The target is a HEAT repeat domain-containing protein from Azospirillum argentinense.

Target sequence: METLIRLLQTDLSAEDAAEVPAVIKDVSQDNERTAAAAVRLRGMLSKLGKPAHDVAIKVISDIASATAKKFLGL

Starting nanobody, numbered sequentially: EVQLVESGGGLVQPGGSLRLSCAASGSTSGIFVMAWYRQAPGKGRELVAGILDTGYTFYADSVKGRFTISRDNAKNTLYLQMNSLRPEDTAVYYCAFIKITPDSLSRPTYWGQGTLVTVSS

Backbone model:
Amino acid sequence: METLIRLLQTDLSAEDAAEVPAVIKDVSQDNERTAAAAVRLRGMLSKLGKPAHDVAIKVISDIASATAKKFLGL
Amino acid sequence: EVQLVESGGGLVQPGGSLRLSCAASGSTSGIFVMAWYRQAPGKGRELVAGILDTGYTFYADSVKGRFTISRDNAKNTLYLQMNSLRPEDTAVYYCAFIKITPDSLSRPTYWGQGTLVTVSS
């Protein structure tokens, strides 16, 4: 998970980068924050170059809850 | 600065096996992802499999159960064992090294030259 967190943080502002650990946690769990976290994560993913985006998508597909996958379009 | 050299491609019949290697040199320590991509003639480059510096592996759905990615940390070499090969696996296979630099906003990706895999009767 640390590598995924770092992969997402590289292109973000310091304020947005601070959110990444919590967003990943909420996407991997099925809780009341999961839908919002998935939408937030989709925005973060849009900022990645293709090699990093491809990797992030596959890792997220492996860890995300069913709810998060629905909102991510996975 | 990472240099990647692929090898192990060739011509193989359907159902056959090949093992690809990717020797990495240069600044390869730290946080990274190594991956295999492939590009069929006239198509875009697509992710096949990857491995994180932590050892976590992941695969494209089309190759799960047939391909196995691994890395020899001591030799700094990435492998792709390809079993049960099919004509649709025909492509140039590229090794990629995605370096993650925590003190910078850059995430350079290094590519090898590619190795051709042809699966044909």
């Amino acid at each position: 998970m640390e590598t995924l967190i770092r992969l997402l943080q590289t292109d973000l502002s310091a304020e947005d980068a601070a959110e990444v650990p919590a967003v990943i946690k909420d996407v991997s769990q099925d809780n009341e924050r999961t839908a919002a976290a998935a939408v937030r994560l989709r925005g973060m993913l849009s900022k990645l170059g293709k090699p990093a985006h491809d990797v992030a998508i596959k890792v997220i597909s492996d860890i995300a809850s069913a709810t998060a996958k629905k909102f991510l379009g996975l | 600065e990472v240099q990647l050299v692929e090898s192990g491609g060739g011509l193989v019949q359907p159902g056959g096996s090949l093992r690809l290697s990717c020797a990495a040199s240069g600044s390869t320590s730290g946080i990274f992802v190594m991956a295999w991509y492939r590009q069929a003639p006239g198509k875009g480059r697509e992710l096949v499999a990857g491995i994180l510096d932590t050892g976590y592996t992941f695969y494209a759905d089309s190759v799960k159960g047939r391909f196995t990615i691994s890395r020899d940390n001591a030799k700094n070499t990435l492998y792709l064992q390809m079993n049960s090969l099919r004509p649709e696996d025909t492509a140039v296979y590229y090794c990629a090294f995605i370096k993650i630099t925590p003190d910078s906003l850059s995430r350079p990706t290094y590519w090898g030259q590619g190795t051709l895999v042809t699966v044909s009767s």

All structures and binding effects described here are predictions, not measurements.

What happens when the binder's CDR2 takes Tyr56→Leu and Tyr59→Phe?

Result: Predicted affinity falls, and the starting design remains the reference, the best design so far. Both replacements remove a hydroxyl, but neither design has a reliable modelled placement on the target, so contacts cannot explain the loss.

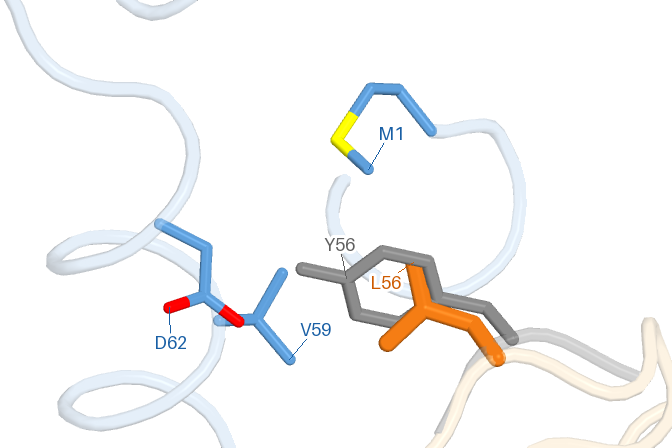
Tyr56→Leu is shown with the old side chain gray, the new one orange, and target Met1, Val59 and Asp62 blue. These views use one predicted model apiece and draw its polar contacts as dashes; the discussion ignores those that don't recur across predictions.

How do Leu52→Phe in CDR2 and Leu105→Pro in CDR3 fare?

Result: The pair is predicted to be damaging and is dropped. Phenylalanine adds bulk and proline restricts the backbone, but the binding geometry is too uncertain to blame either.

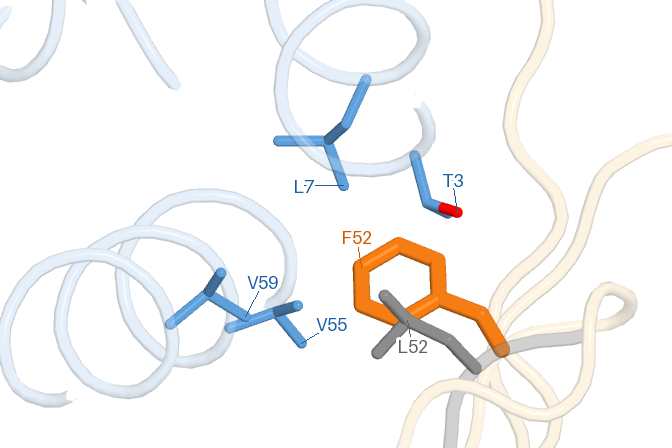
Leu52→Phe is shown with target Thr3, Leu7, Val55 and Val59.

What about Phe32→Tyr in CDR1 with Asp53→Tyr in CDR2?

Result: Predicted affinity falls, so the reference stays. One replacement adds a hydroxyl and the other trades a charge for a ring, with no dependable complex to interpret.

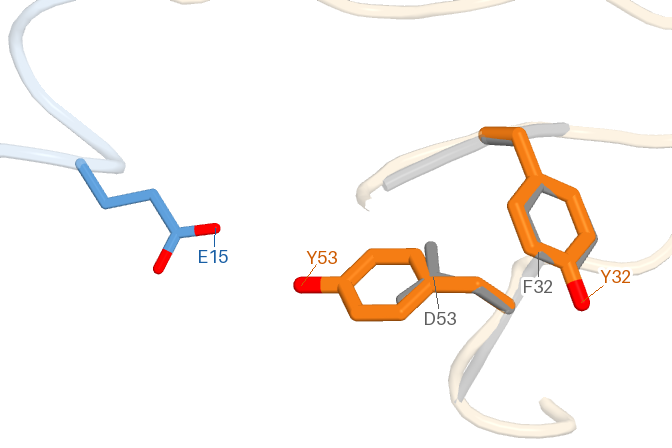
Asp53→Tyr and Phe32→Tyr appear with target Glu15, the old binder laid onto the new pose.

Does Tyr59→His in CDR2 make a difference?

Result: It is predicted to be tolerated, with about the same affinity, and is not kept. The smaller, more polar ring leaves the binder's placement unresolved.

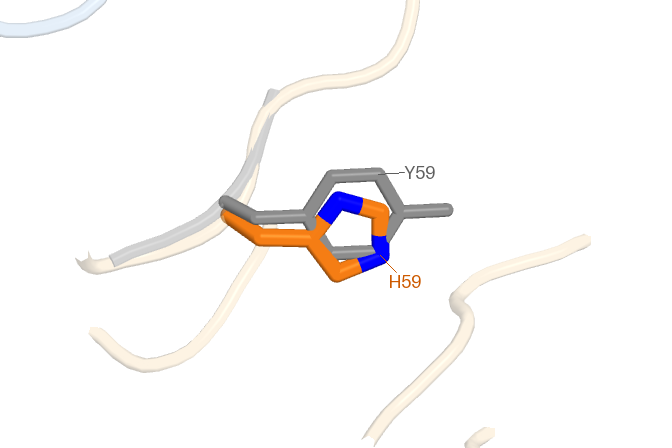
Tyr59→His is shown, with no target residue close enough to draw.

What follows from Ile98→Trp and Leu105→Asn, both in CDR3?

Result: These replacements are predicted to be damaging and are set aside. One enlarges a hydrophobic side chain and the other makes one polar, but there are no trustworthy contacts to say why they lose.

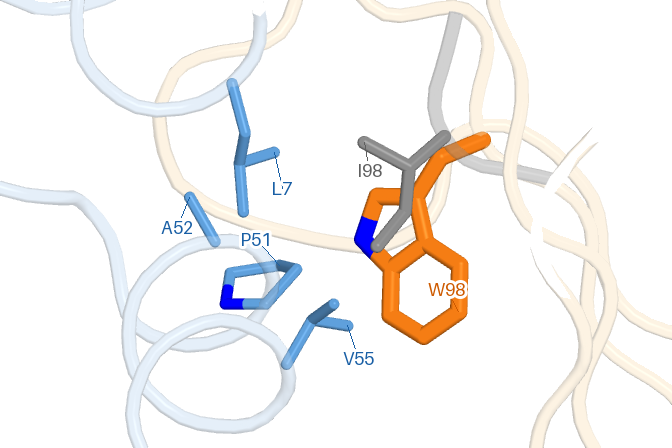
Ile98→Trp is shown with target Leu7, Pro51, Ala52 and Val55.

How does Ser104→Leu in CDR3 fare?

Result: Predicted affinity rises, and this mutant becomes the reference. The binder now settles on the target, although Leu104 itself makes no consistent contact. The effect may be indirect, perhaps through the shape of the loop.

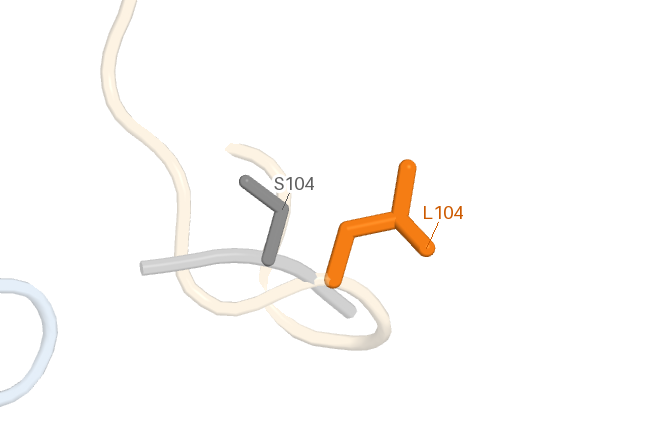
Ser104→Leu is shown, with no target residue near enough to include.

What do Ile31→Pro in CDR1 and Ala96→Leu in CDR3 do?

Result: Predicted affinity rises sharply, and both enter the reference. Ile31 lies against target Thr3 and Arg6, while proline keeps only Arg6. Ala96 has no stable contact, whereas the longer leucine reaches target Pro51. Added hydrophobic packing and a stiffer CDR1 could both help, and this mutant cannot separate them.

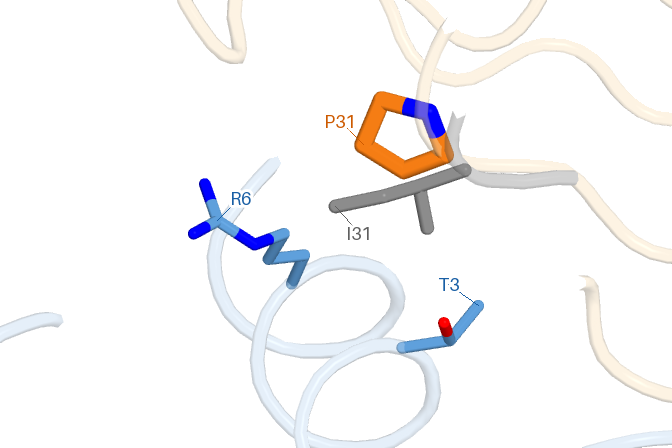
Ile31→Pro is shown with target Thr3 and Arg6.

What happens with Leu52→Pro in CDR2 and Leu96→Val in CDR3?

Result: The pair is predicted to be severely damaging, and the reference stands. The two leucines rest on target Thr3 and Pro51 respectively, but the mutant has no reliable placement. Valine may be too short to reach, and proline may distort CDR2.

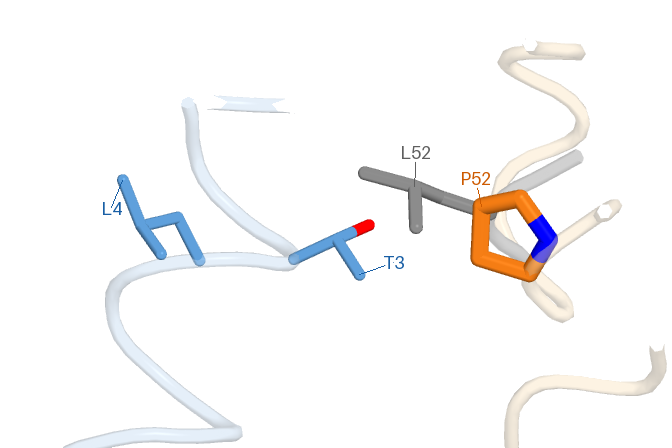
Leu52→Pro is shown with target Thr3 and Leu4.

How does the binder respond to Phe58→Val in CDR2 and Leu104→Ser in CDR3?

Result: Predicted affinity falls steeply, and neither is kept. Phe58 covers target Val55, Lys58 and Val59, while valine misses Val55. Leu104, which in this reference meets target Arg6 and Gln9, gives way to a serine that only grazes target Thr10. Elsewhere, binder Leu47 picks up target Val55, but binder Tyr59 loses its backbone hydrogen bond to target Lys58, and binder Thr109 leaves target Pro51. The smaller side chains probably bury too little surface.

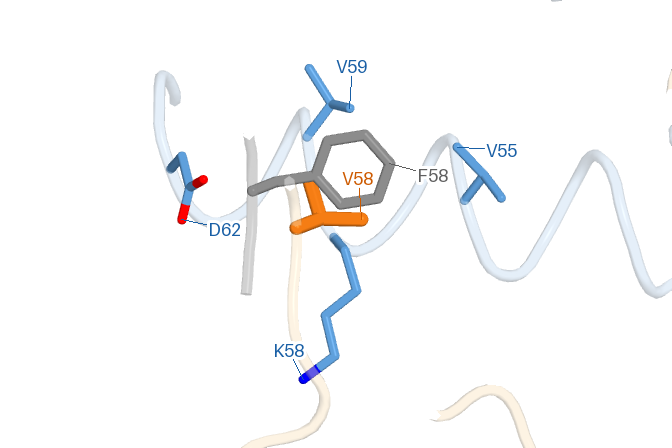
Phe58→Val is shown with target Val55, Lys58, Val59 and Asp62.

What about Phe32→Arg in CDR1 with Ile100→Phe in CDR3?

Result: A large fall in predicted affinity leaves the reference unchanged. Phe32 brushes target Thr3, and arginine finds no lasting partner. Phe100 keeps isoleucine's contacts with target Arg6 and Leu7 and adds Thr3. However, binder Leu104 loses target Gln9, and binder Arg107 loses target Leu7 and Ala52. The ring may displace the rest of CDR3, though the new charge could also contribute.

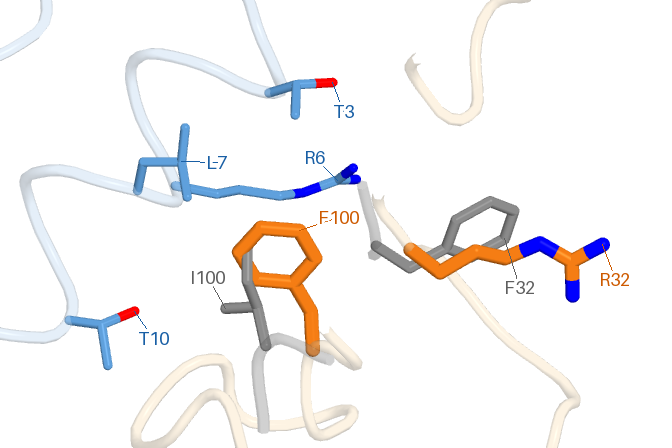
Ile100→Phe and Phe32→Arg appear with target Thr3, Arg6, Leu7 and Thr10.

What comes of Tyr56→Phe in CDR2 and Arg107→Gln in CDR3?

Result: They are predicted to be highly damaging and are discarded. In the reference, Tyr56 contacts target Met1 and Val59, while Arg107 lies along target Leu7, Thr10 and Ala52 and forms a salt bridge with Asp11. The mutant cannot be placed with confidence. Losing arginine's reach and charge is a plausible cause, as is losing the tyrosine hydroxyl.

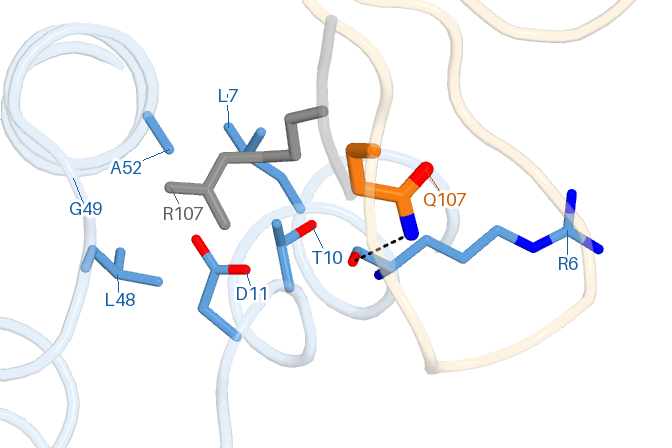
Arg107→Gln is shown with target residues including Leu7, Thr10, Asp11 and Ala52.

How do Pro31→Ile in CDR1 and Leu52→Val in CDR2 compare with the reference?

Result: Predicted affinity falls, and the reference holds. Isoleucine regains target Thr3 alongside Arg6, and valine retains leucine's contact with target Thr3. The contacts do not explain the loss, which might reflect a looser CDR1 or valine's shorter reach.

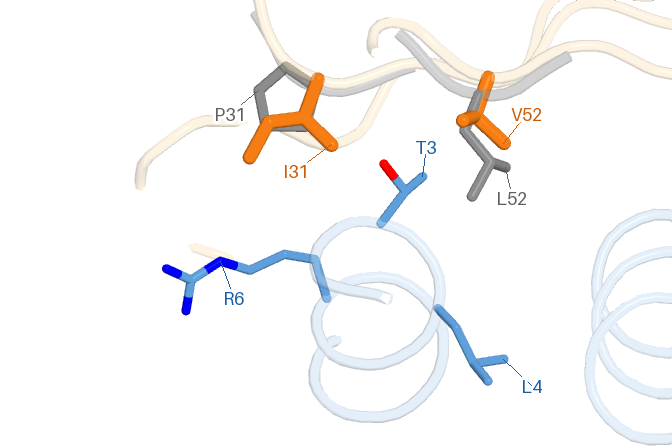
Pro31→Ile and Leu52→Val appear with target Thr3, Leu4 and Arg6.

What does Val33→Ile in CDR1 do?

Result: Predicted affinity is essentially unchanged, and valine stays. Isoleucine extends the contact from target Val55 to include Thr3 and Leu7, but binder Arg107 loses its hold on that same Leu7. The gain and loss may cancel.

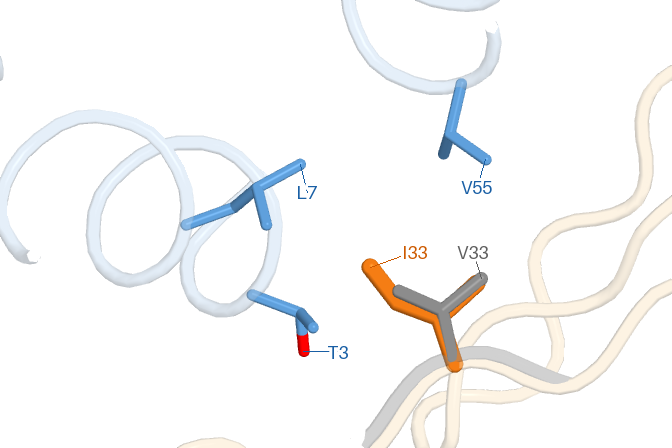
Val33→Ile is shown with target Thr3, Leu7 and Val55.

What happens with Tyr56→His in CDR2 and Arg107→Tyr in CDR3?

Result: The pair is predicted to be advantageous and joins the reference. His56 keeps target Met1 and Val59 and adds a hydrogen bond to Asp62. Tyr107 gives up the salt bridge but retains target Leu7, Thr10 and Ala52, reaches Leu48, and hydrogen-bonds to the Gly49 backbone. Binder Leu52 and Ile98 gain target Val59 and Ala52 respectively, and a hydrogen bond links the backbones of binder Leu104 and target Asp11. A ring with a polar tip may suit the largely nonpolar surroundings of position 107 better than a charge does.

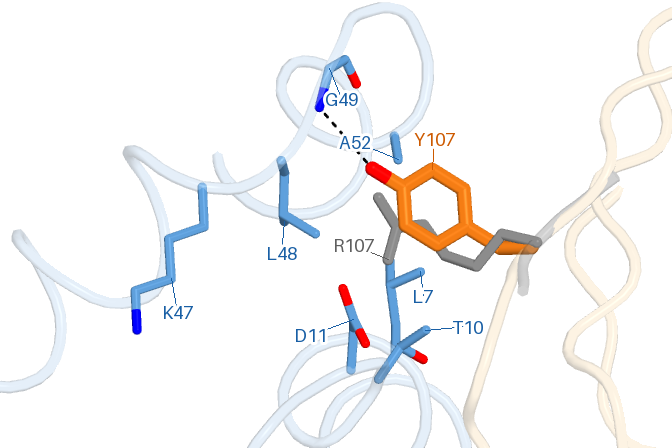
Arg107→Tyr is shown with target residues including Leu7, Thr10, Asp11, Leu48, Gly49 and Ala52.

What if CDR2 now takes His56→Tyr alone?

Result: The reversal is predicted to be tolerated, with little change, and histidine stays. Tyrosine also contacts target Met1 and Val59 and now hydrogen-bonds to Asp62, although binder Leu52 loses target Val59. Since either ring serves here, Tyr107 probably accounts for the preceding gain.

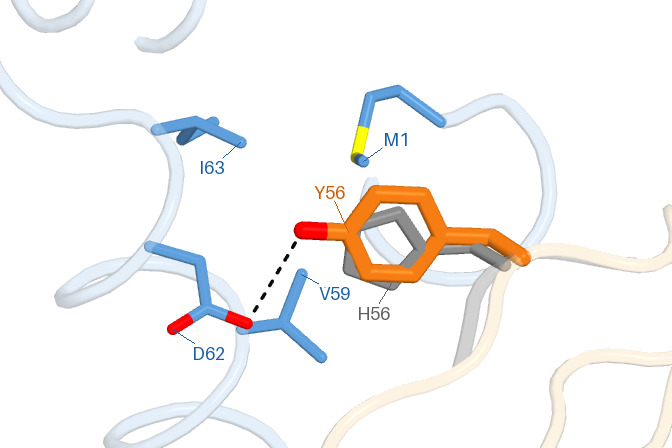
His56→Tyr is shown with target Met1, Val59, Asp62 and Ile63.

How do Thr54→Val in CDR2 and Tyr107→Ser in CDR3 fare?

Result: Predicted affinity falls sharply, and both are dropped. Thr54 only skims target Met1 and Thr3, and valine skims just Thr3. Ser107 hydrogen-bonds to target Thr10 but loses tyrosine's packing and its bond to target Gly49. Binder His56 also loses target Met1 and Val59, and binder Leu104 loses target Arg6. The missing ring is the likelier cause, though it is not tested alone.

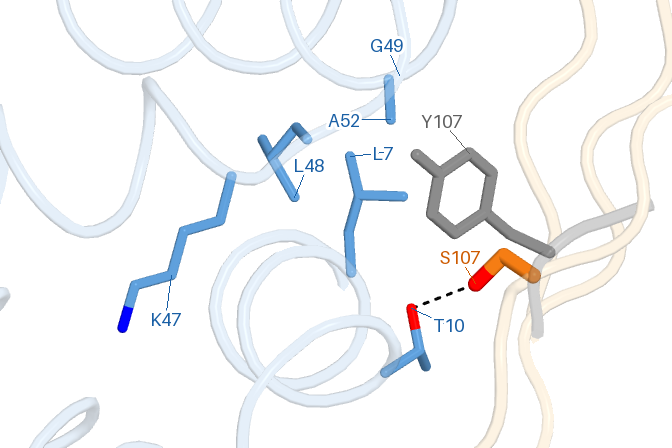
Tyr107→Ser is shown with target residues including Leu7, Thr10, Leu48, Gly49 and Ala52.

What follows from Phe58→Asp in CDR2 and Ser106→Thr in CDR3?

Result: The pair is predicted to be severely damaging and is not kept. In the reference, Phe58 spans target Val55, Lys58 and Val59, while Ser106 scarcely reaches target Thr10. The mutant has no dependable placement. A carboxylate probably suits the valine surface poorly, even with a lysine nearby, although threonine may share the blame.

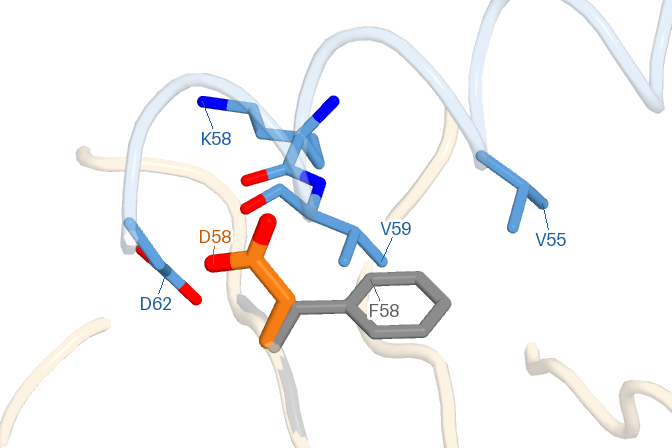
Phe58→Asp appears with target Val55, Lys58, Val59 and Asp62, the mutant laid onto the earlier design's pose.

The best design overall carries Ile31→Pro, Tyr56→His, Ala96→Leu, Ser104→Leu and Arg107→Tyr. Its predicted affinity is far above that of the start, and its interface is modelled with moderate confidence.

Final sequence: EVQLVESGGGLVQPGGSLRLSCAASGSTSGPFVMAWYRQAPGKGRELVAGILDTGHTFYADSVKGRFTISRDNAKNTLYLQMNSLRPEDTAVYYCLFIKITPDLLSYPTYWGQGTLVTVSS

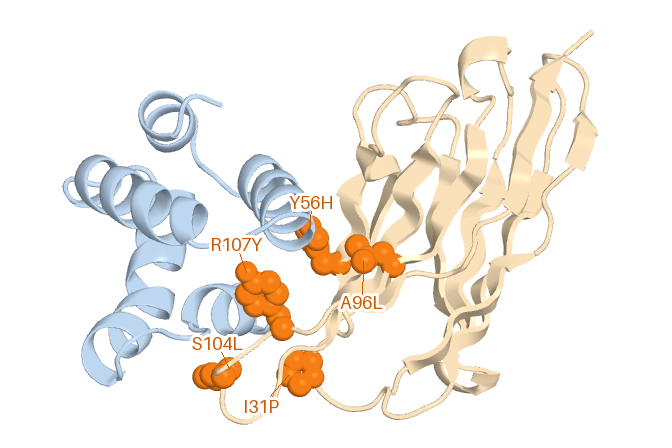
The final complex shows the target in pale blue, the binder in pale orange, and side chains that differ from the start as orange spheres.

For this target, the predictions favor broad hydrophobic packing edged with polar bonds. In CDR3, that means tyrosine at 107 against target Leu7, Leu48 and Ala52, with a hydrogen bond to Gly49. Aliphatic side chains support it: Leu96 and Ile98 on target Pro51, Ile100 on target Arg6 and Leu7, and Leu104 on target Arg6 and Gln9.

In CDR2, they favor phenylalanine at 58 over target Val55 and Val59, leucine at 52, and histidine or tyrosine at 56 to bond with target Asp62. In CDR1, proline at 31 belongs to the favored combination, and valine or isoleucine serves at 33. The binder's framework contributes too: Tyr37 and Trp111 meet target Pro51, Tyr37 hydrogen-bonds to target Asp54, and Asp61 forms a salt bridge with target Lys58.

With the caution that the evidence comes from paired replacements, the predictions disfavor small or acidic residues at binder position 58, serine or glutamine at 107, shorter side chains at 96 and 104, proline at 52, and bulky rings at 98 or 100.